Mutating a minibinder against a DUF192 domain-containing protein

The target is a DUF192 domain-containing protein from Acidobacteriota, with this sequence: MIPFLLAVVLAGQAATPTCVLPDNTVVSLELAVTDEQKAVGLMFRDVLPPNHGMLFLFDREDYLPFWMKNTLIPLDFIWLDASGTVVDVKASVPPCKLDPCPSYKPSRPARAVLELAAGQAAAHGVKPGVRLTFTAVPGYPVAGEGRR

Our starting design is a 66-residue minibinder: QEFDFEKFFKKMEKKKGITPNEMEKEFEKELEKLKVEEDYLYEYYMEYNIEENKFMKKMGGEPFYV

Folding the sequences together gives this model.
């Protein structure tokens, strides 16, 4: 009989969300799930470690516009479909301090966006058509996508 | 002493043809009147972007993410 306390401890220590890149590099993720989290994103961050990223999650596929307003560091934008497959990449997007800021949209609809420090997508083989692996990301990739 | 975002965006809604750039310039003018310490400016700009996205969705416009 498994003790109730042991089961509670295991359930209470949810794994850190991660992404595994094509070269097996493991990236720790911050998740932006709410509209408020997505609107703020990585604003005013003065560092993003190379093994760290932010994953933005959406309820449906759409052309997801991103900009660099109020960012302090350059970023890679990686648009992903519902399965975790890369649909587009905008590499080394510069910070924007002066209005108006340019907006960036993917070539095809996306379900999620991964932001990495500039240069990390190229360094780790992240390009359109590549499928990324996610762990401990609630509701993503979308269950049943690309199987059954 | 705090910025009233609800009052601000209600005023912006009444201005015909105001652009996002013009609206942000108005925000900066109003924020400057509060003479906030530099350490708190980031929080006001973060909240402005949150509220601006809500406003743009309400007005049928497109929100942006960072």
């Amino acid at each position: 009989m498994i003790p109730f306390l042991l089961a509670v401890v295991l359930a209470g220590q949810a794994a850190t969300p991660t992404c595994v890149l094509p070269d097996n590099t493991v990236v720790s993720l911050e998740l932006a799930v709410t509209d408020e989290q997505k609107a703020v994103g990585l604003m005013f961050r003065d560092v993003l470690p190379p093994n760290h990223g932010m994953l933005f999650l959406f309820d449906r596929e759409d052309y997801l516009p991103f900009w660099m307003k109020n960012t302090l560091i350059p970023l890679d934008f990686i648009w992903l479909d519902a399965s975790g497959t890369v649909v587009d990449v905008k590499a080394s997007v510069p910070p924007c301090k002066l209005d108006p800021c340019p907006s960036y949209k993917p070539s095809r609809p996306a379900r999620a966006v991964l932001e990495l420090a500039a240069g990390q997508a190229a360094a780790h083989g992240v390009k359109p058509g590549v499928r990324l692996t996610f762990t401990a990301v609630p509701g993503y990739p979308v269950a049943g996508e690309g199987r059954r | 002493q705090e910025f009233d975002f609800e009052k601000f965006f209600k005023k912006m809604e009444k201005k015909k043809g105001i652009t996002p750039n013009e609206m942000e310039k108005e925000f900066e003018k109003e924020l400057e009147k509060l003479k906030v310490e530099e350490d708190y400016l980031y929080e006001y700009y973060m909240e402005y972007n949150i509220e601006e996205n809500k406003f743009m969705k309400k007005m049928g416009g497109e929100p942006f993410y960072v």

Every structure and binding outcome here is a computational estimate, and none has been measured.

We begin with Y45K, N49V and I50Y, all in the binder's third helix, and predicted binding is far weaker. In the starting design, our first incumbent, Y45 rests on target F44, N49 hydrogen-bonds to the backbone of target A39, and I50 lies against target E36 and V40. The candidate has no reliable pose, so we cannot tell which change matters most.

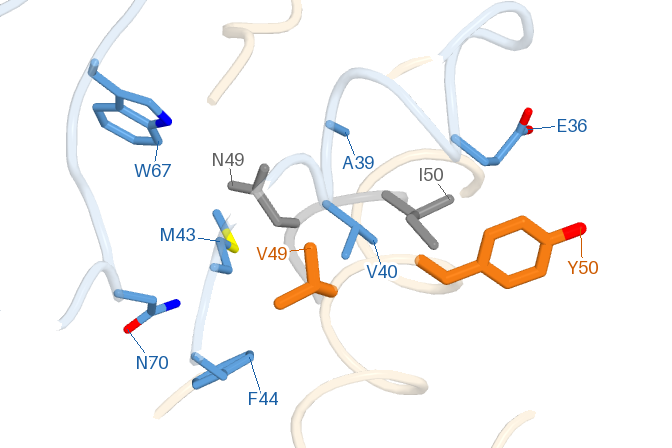
N49V and I50Y near target E36, A39, V40 and M43, with old side chains in gray, new ones in orange and target residues in blue. Only one of the repeated predictions is pictured each time, with dashes for its possible hydrogen bonds; a bond that most other predictions lack is treated as absent in the text.

The next candidate pairs Y42L in that helix with P63E in the binder's C-terminal loop. It ranks lower. Y42 normally leans on target F44, while P63 only grazes target P65. Losing a ring or loosening the loop could each be costly, but the new pose is too uncertain to say.

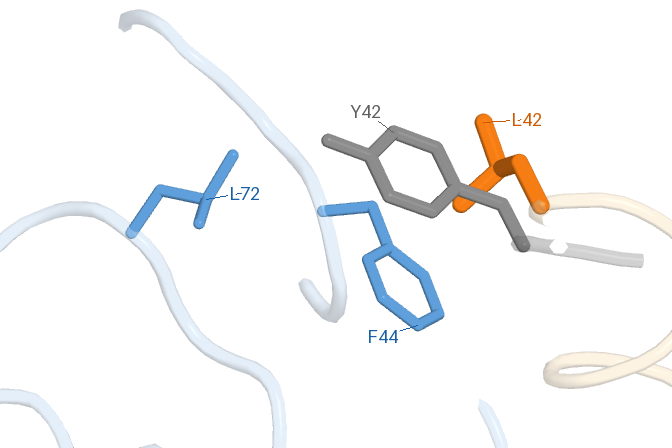
Y42L beside target F44 and L72.

With Y42W and Y65F, predicted affinity decreases. The tryptophan still meets target F44. In the loop, the phenylalanine keeps the tyrosine's packing on target K38, F58, P65 and F66, and its backbone hydrogen bonds to target P65 and W67. Binder E52 even gains a salt bridge to target K69, so the contacts do not explain the drop.

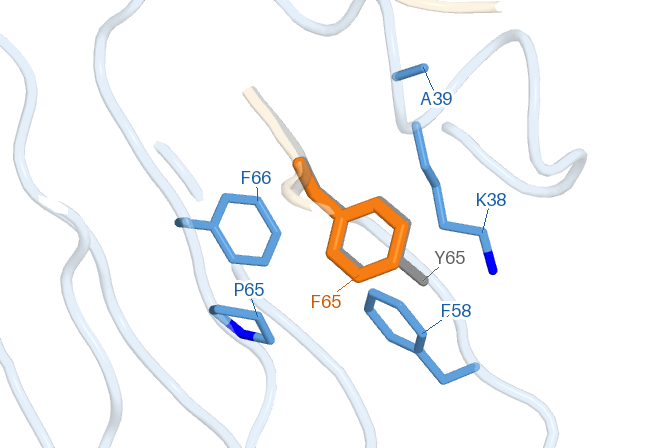
Y65F among target K38, F58, P65 and F66.

Now a single mutation, I50A, which is predicted to impair binding severely. Isoleucine covers target V40 and part of E36, and with only a methyl group in its place, no convincing pose emerges. This nonpolar contact appears to be an anchor for the helix.

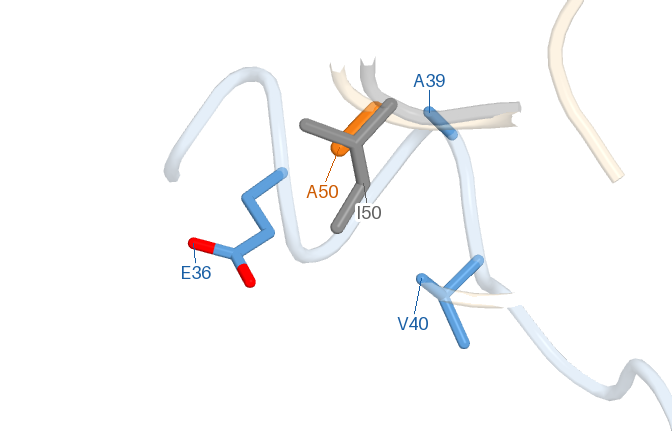
I50A facing target E36, A39 and V40.

Back in the loop we have F64Y with V66A, and the predicted effect is negative. In the incumbent, F64 sits against target P65, W67 and S103, while V66 touches target M43 and makes a backbone hydrogen bond to target K38. The added hydroxyl or the lost carbons might disturb that fit, though there is no dependable pose to inspect.

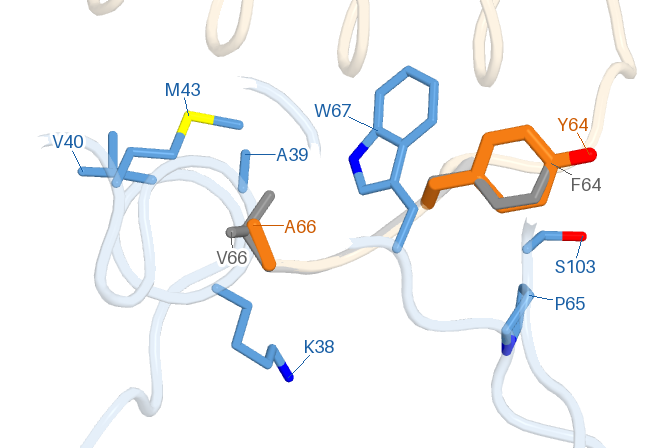
V66A and F64Y near target K38, M43, P65, W67 and S103.

K54R, in the third helix, leaves predicted binding essentially unchanged. Arginine preserves the lysine's salt bridge to target E36 and adds some packing there, and the bridge from binder E52 to target K69 appears too. Either positive side chain seems to serve, and the incumbent stays.

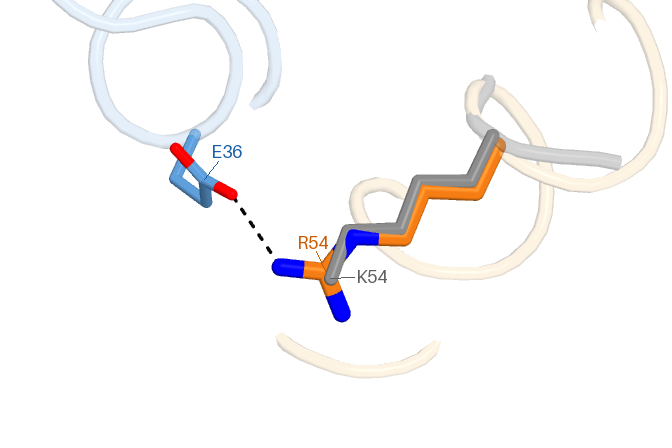
K54R next to target E36.

Combine I50L, K54R and K57F, and the candidate ranks much lower, with no trustworthy pose. K54R was neutral alone, so suspicion falls on the other two. Leucine branches differently from the isoleucine that fits target E36 and V40, and phenylalanine cannot replace K57's salt bridge to target D35.

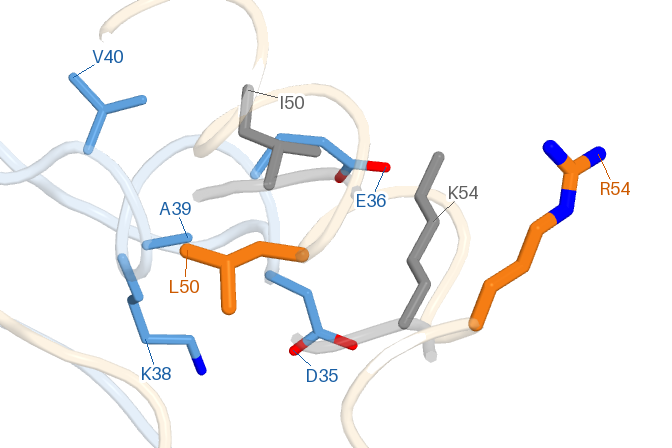
I50L and K54R, laid onto the earlier design's pose, near target D35, E36 and V40.

Next come three loop mutations, E62L, F64Y and Y65L. Predicted affinity decreases sharply. Together they remove the charge that pairs with target K105, add a hydroxyl near target W67, and take away the ring that lies against target F58 and F66. The complex is not modelled confidently, and the three effects cannot be separated.

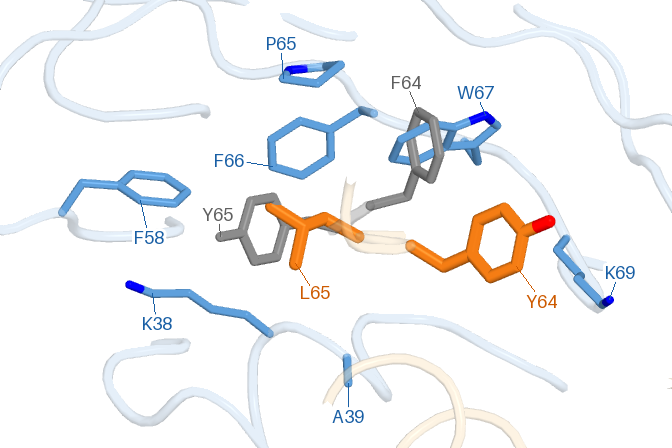
Y65L and F64Y near target F58, P65, F66 and W67.

For F64I together with Y65I, the predicted effect is strongly negative. Both loop rings, which cover the target around F58 and from P65 to W67, give way to smaller, branched side chains, and no clear pose remains. Staying hydrophobic is apparently not enough for this pair.

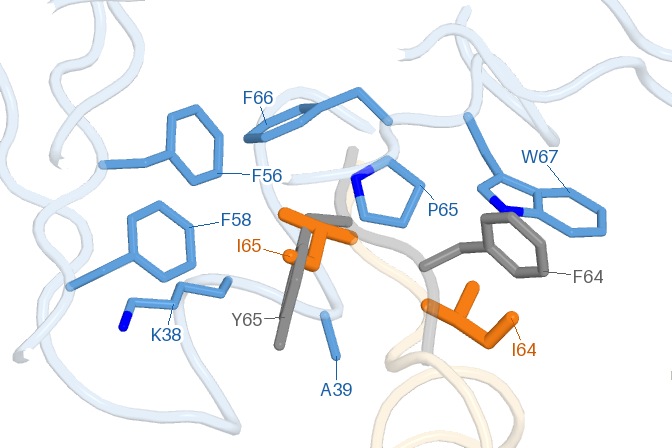
Y65I and F64I near target F56, F58, P65, F66 and W67.

The candidate carrying M46N, P63K and V66F ranks far below the incumbent. A short polar group replaces the helix methionine that spans target V40 and F44, the loop loses its proline, and a bulky ring replaces the valine beside target M43. Lost packing or crowding is plausible, but without a credible pose both are guesses.

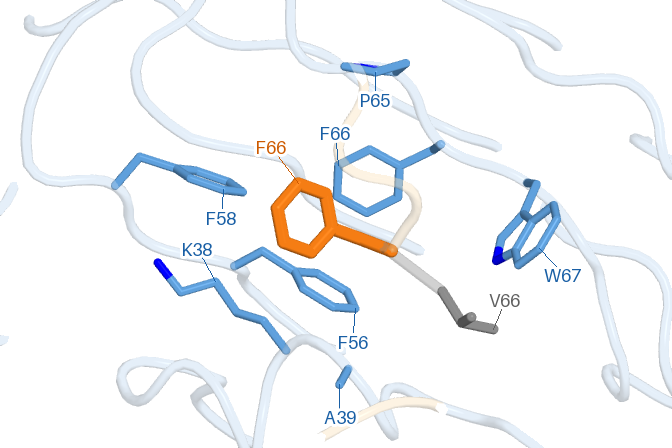
V66F near target K38, A39, F66 and W67.

I50E, E62K and F64Y together are predicted to impair binding greatly, again leaving the pose unresolved. Besides repeating the tyrosine substitution, this puts a negative charge where isoleucine met target E36, and a positive one where glutamate paired with target K105. Repulsion at either site could contribute.

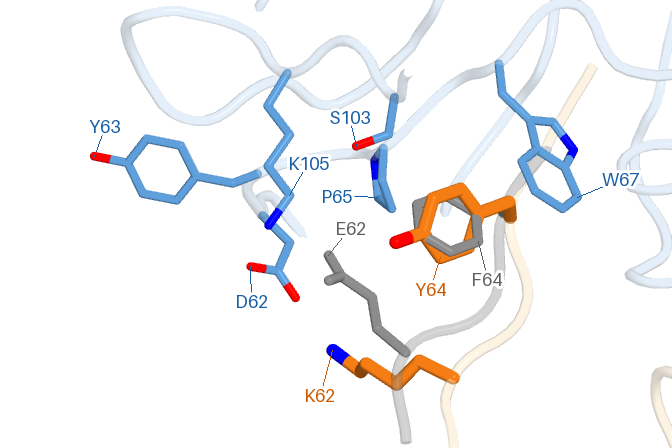
F64Y and E62K near target P65, W67, S103 and K105.

What about Y65I alone? Predicted binding is weaker. Isoleucine still touches target K38, F58 and F66 and reaches F56, but it loses both the packing and the backbone hydrogen bond with target P65. Binder F64 also slips off that proline, and binder K54 loses its bridge to target E36. The tyrosine probably helps seat the whole loop.

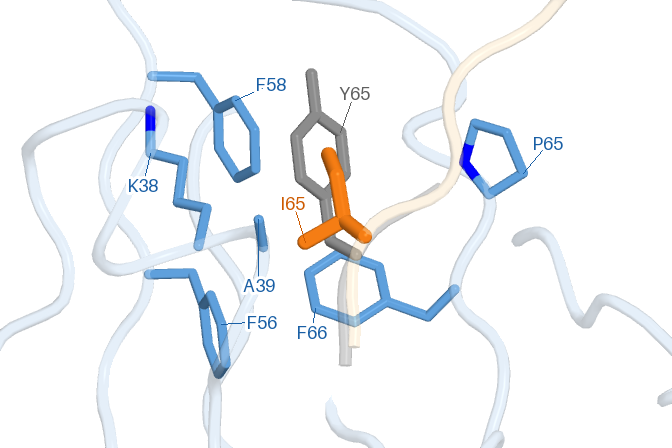
Y65I among target K38, F56, F58, P65 and F66.

And F64I alone? Predicted binding is stronger. Isoleucine keeps the contacts with target P65, W67 and S103 and adds F66, suggesting that its shape suits this spot better than a flat ring. Binder E52 bridges to target K69, although binder Y65 stops packing on target P65. This becomes the incumbent. Notice that the same mutation fared badly alongside Y65I, so its benefit seems to depend on its neighbour.

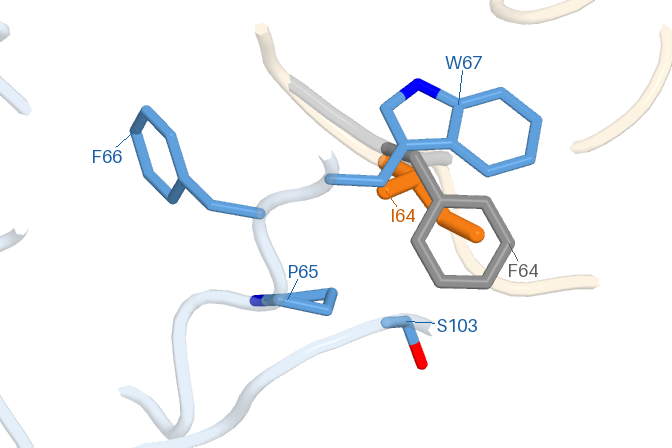
F64I against target P65, F66, W67 and S103.

On that background we make N21D, Y48R and I64L, and predicted affinity decreases steeply. N21, in the second helix, only brushed target D99 and P100, and Y48, in the third, only brushed target K69. Neither replacement holds a steady contact. Leucine keeps target P65 and W67 but loses F66 and S103, and the binder's E52 bridge disappears. Branching may matter at position 64, though the new charges could share the blame.

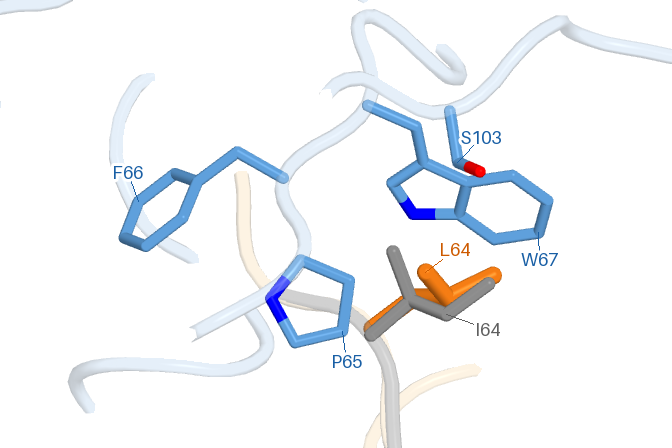
I64L beside target P65, F66, W67 and S103.

A candidate with E24Y, I64V and Y65F ranks lower. In the second helix, tyrosine trades a salt bridge with target K69 for packing against it. Valine, one carbon smaller than isoleucine, no longer reaches target S103, while phenylalanine retains the contacts of binder Y65. Both candidates containing Y65F have lost ground, but neither isolates it.

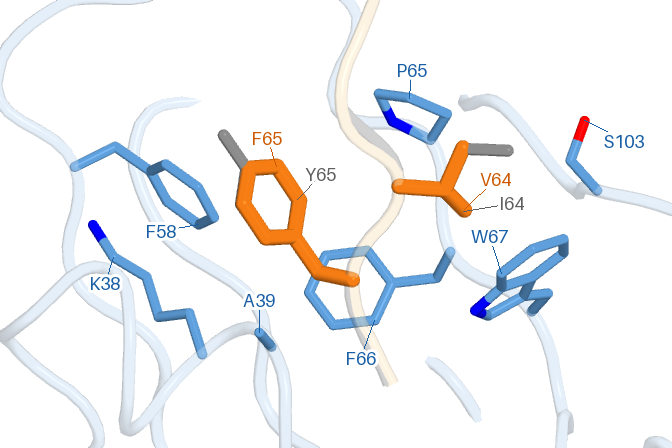
Y65F and I64V near target F58, P65, F66, W67 and S103.

Then come Y42P and N49Q, in the third helix, and the predicted effect is positive. Proline often strains a helix, yet here it maintains the contact with target F44. Glutamine gives up the hydrogen bond to target A39 and lies against both A39 and M43. Binder M46 gains target M43, binder Y65 regains target P65, and the binder's E52 bridge is lost. Closer nonpolar packing may explain the gain, which belongs to the pair, and both mutations enter the incumbent.

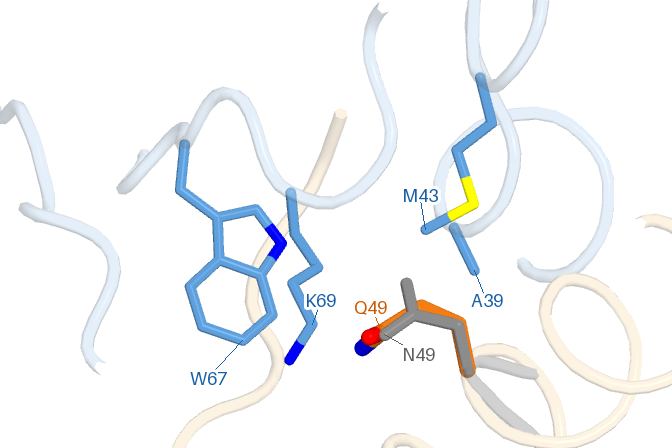
N49Q near target A39, M43, W67 and K69.

With E52M, also in the third helix, predicted affinity hardly moves. The glutamate has no steady partner in this incumbent, and methionine only skims target W67. Binder V66 picks up target A39 as binder Y65 loses its packing on target P65. The position seems peripheral, and we keep the incumbent.

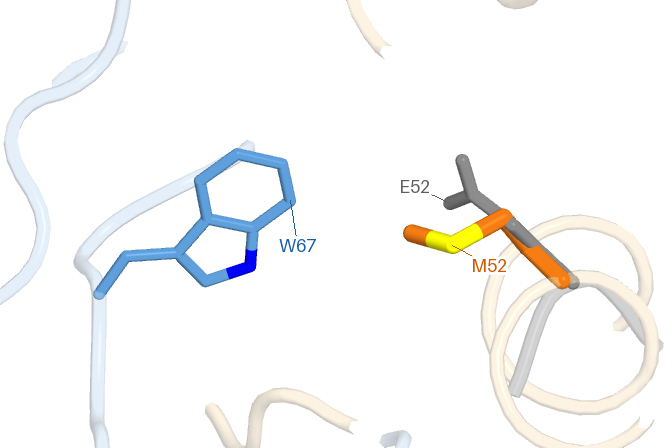
E52M near target W67.

E24M, E52M and V66N together are predicted to improve binding. M24 gives up the salt bridge to target K69, escapes the like charge of target D99, and lies across target W67 and K69. Binder E28 takes over the bridge, while binder P20 meets target W67 and binder N21 hydrogen-bonds to the backbone of target C101. In the loop, N66 keeps valine's contacts with target K38 and M43 and adds a hydrogen bond to target T71, though binder Y65 loses its packing on target P65. M52 has no steady contact and was neutral alone, so the other two are the likelier contributors. All three are carried forward.

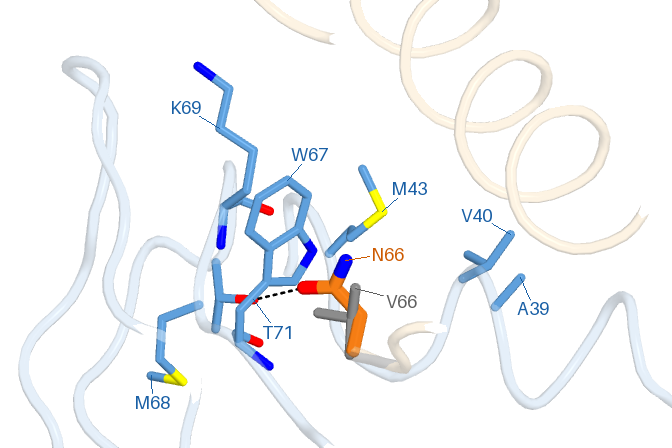
V66N near target M43, W67, K69 and T71.

With M46Y and E62D, the candidate ranks about level with the incumbent. Tyrosine covers the same target V40, M43 and F44 as methionine. The shorter aspartate loses the salt bridge to target K105 and most of the contact with target P65, but it also avoids the like charge of the target's D62. These effects may offset one another, and neither mutation is kept.

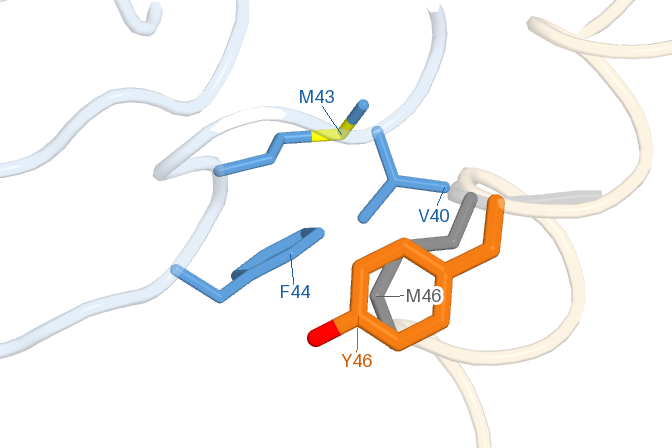
M46Y against target V40, M43 and F44.

The best design overall therefore carries E24M, Y42P, N49Q, E52M, F64I and V66N, and its predicted binding is far stronger than at the start, with a confidently modelled interface. Here is its sequence: QEFDFEKFFKKMEKKKGITPNEMMKEFEKELEKLKVEEDYLPEYYMEYQIEMNKFMKKMGGEPIYN

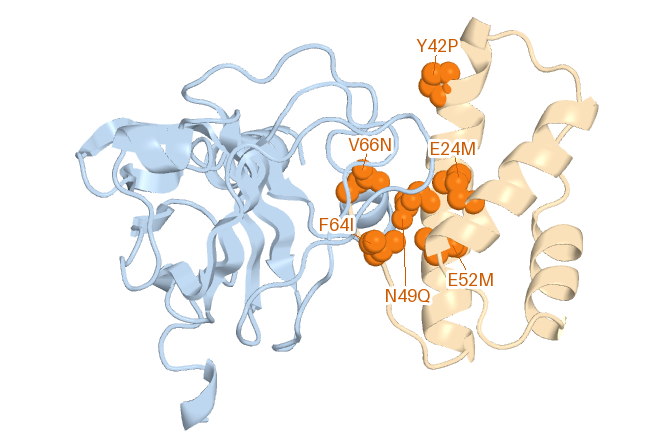
The whole final complex, with the target in pale blue, the binder in pale orange and the side chains that differ from the start as orange spheres.

So what does this target want? The predictions favor a binder loop that hydrogen-bonds through its backbone to target K38, P65 and W67. Within that loop they favor isoleucine at 64, against target P65, F66, W67 and S103, and tyrosine at 65, against target K38, F58 and F66. Asparagine at 66 offers a polar link to target T71, although it was never tested alone.

Along the binder's third helix, the predictions favor covering target V40, M43 and F44 with nonpolar surface: isoleucine at 50, a large side chain such as methionine or tyrosine at 46, and Y45 beside F44. The best design adds proline at 42 and glutamine at 49, which there also hydrogen-bonds to target W67. From the second helix, P20 and M24 cover that same tryptophan. Complementary charges complete the modelled interface, with binder K57 at target D35, binder E28 at target K69 and binder E62 at target K105, though that last bridge may be dispensable.

As for what to avoid, the predictions argue most directly against shrinking binder I50 to alanine or turning binder Y65 into isoleucine. Every candidate that replaces either residue ranks lower. So does every candidate with tyrosine, leucine or valine at binder position 64, or with a like charge introduced against target E36 or K105, but those changes always come with others, so treat them as cautions.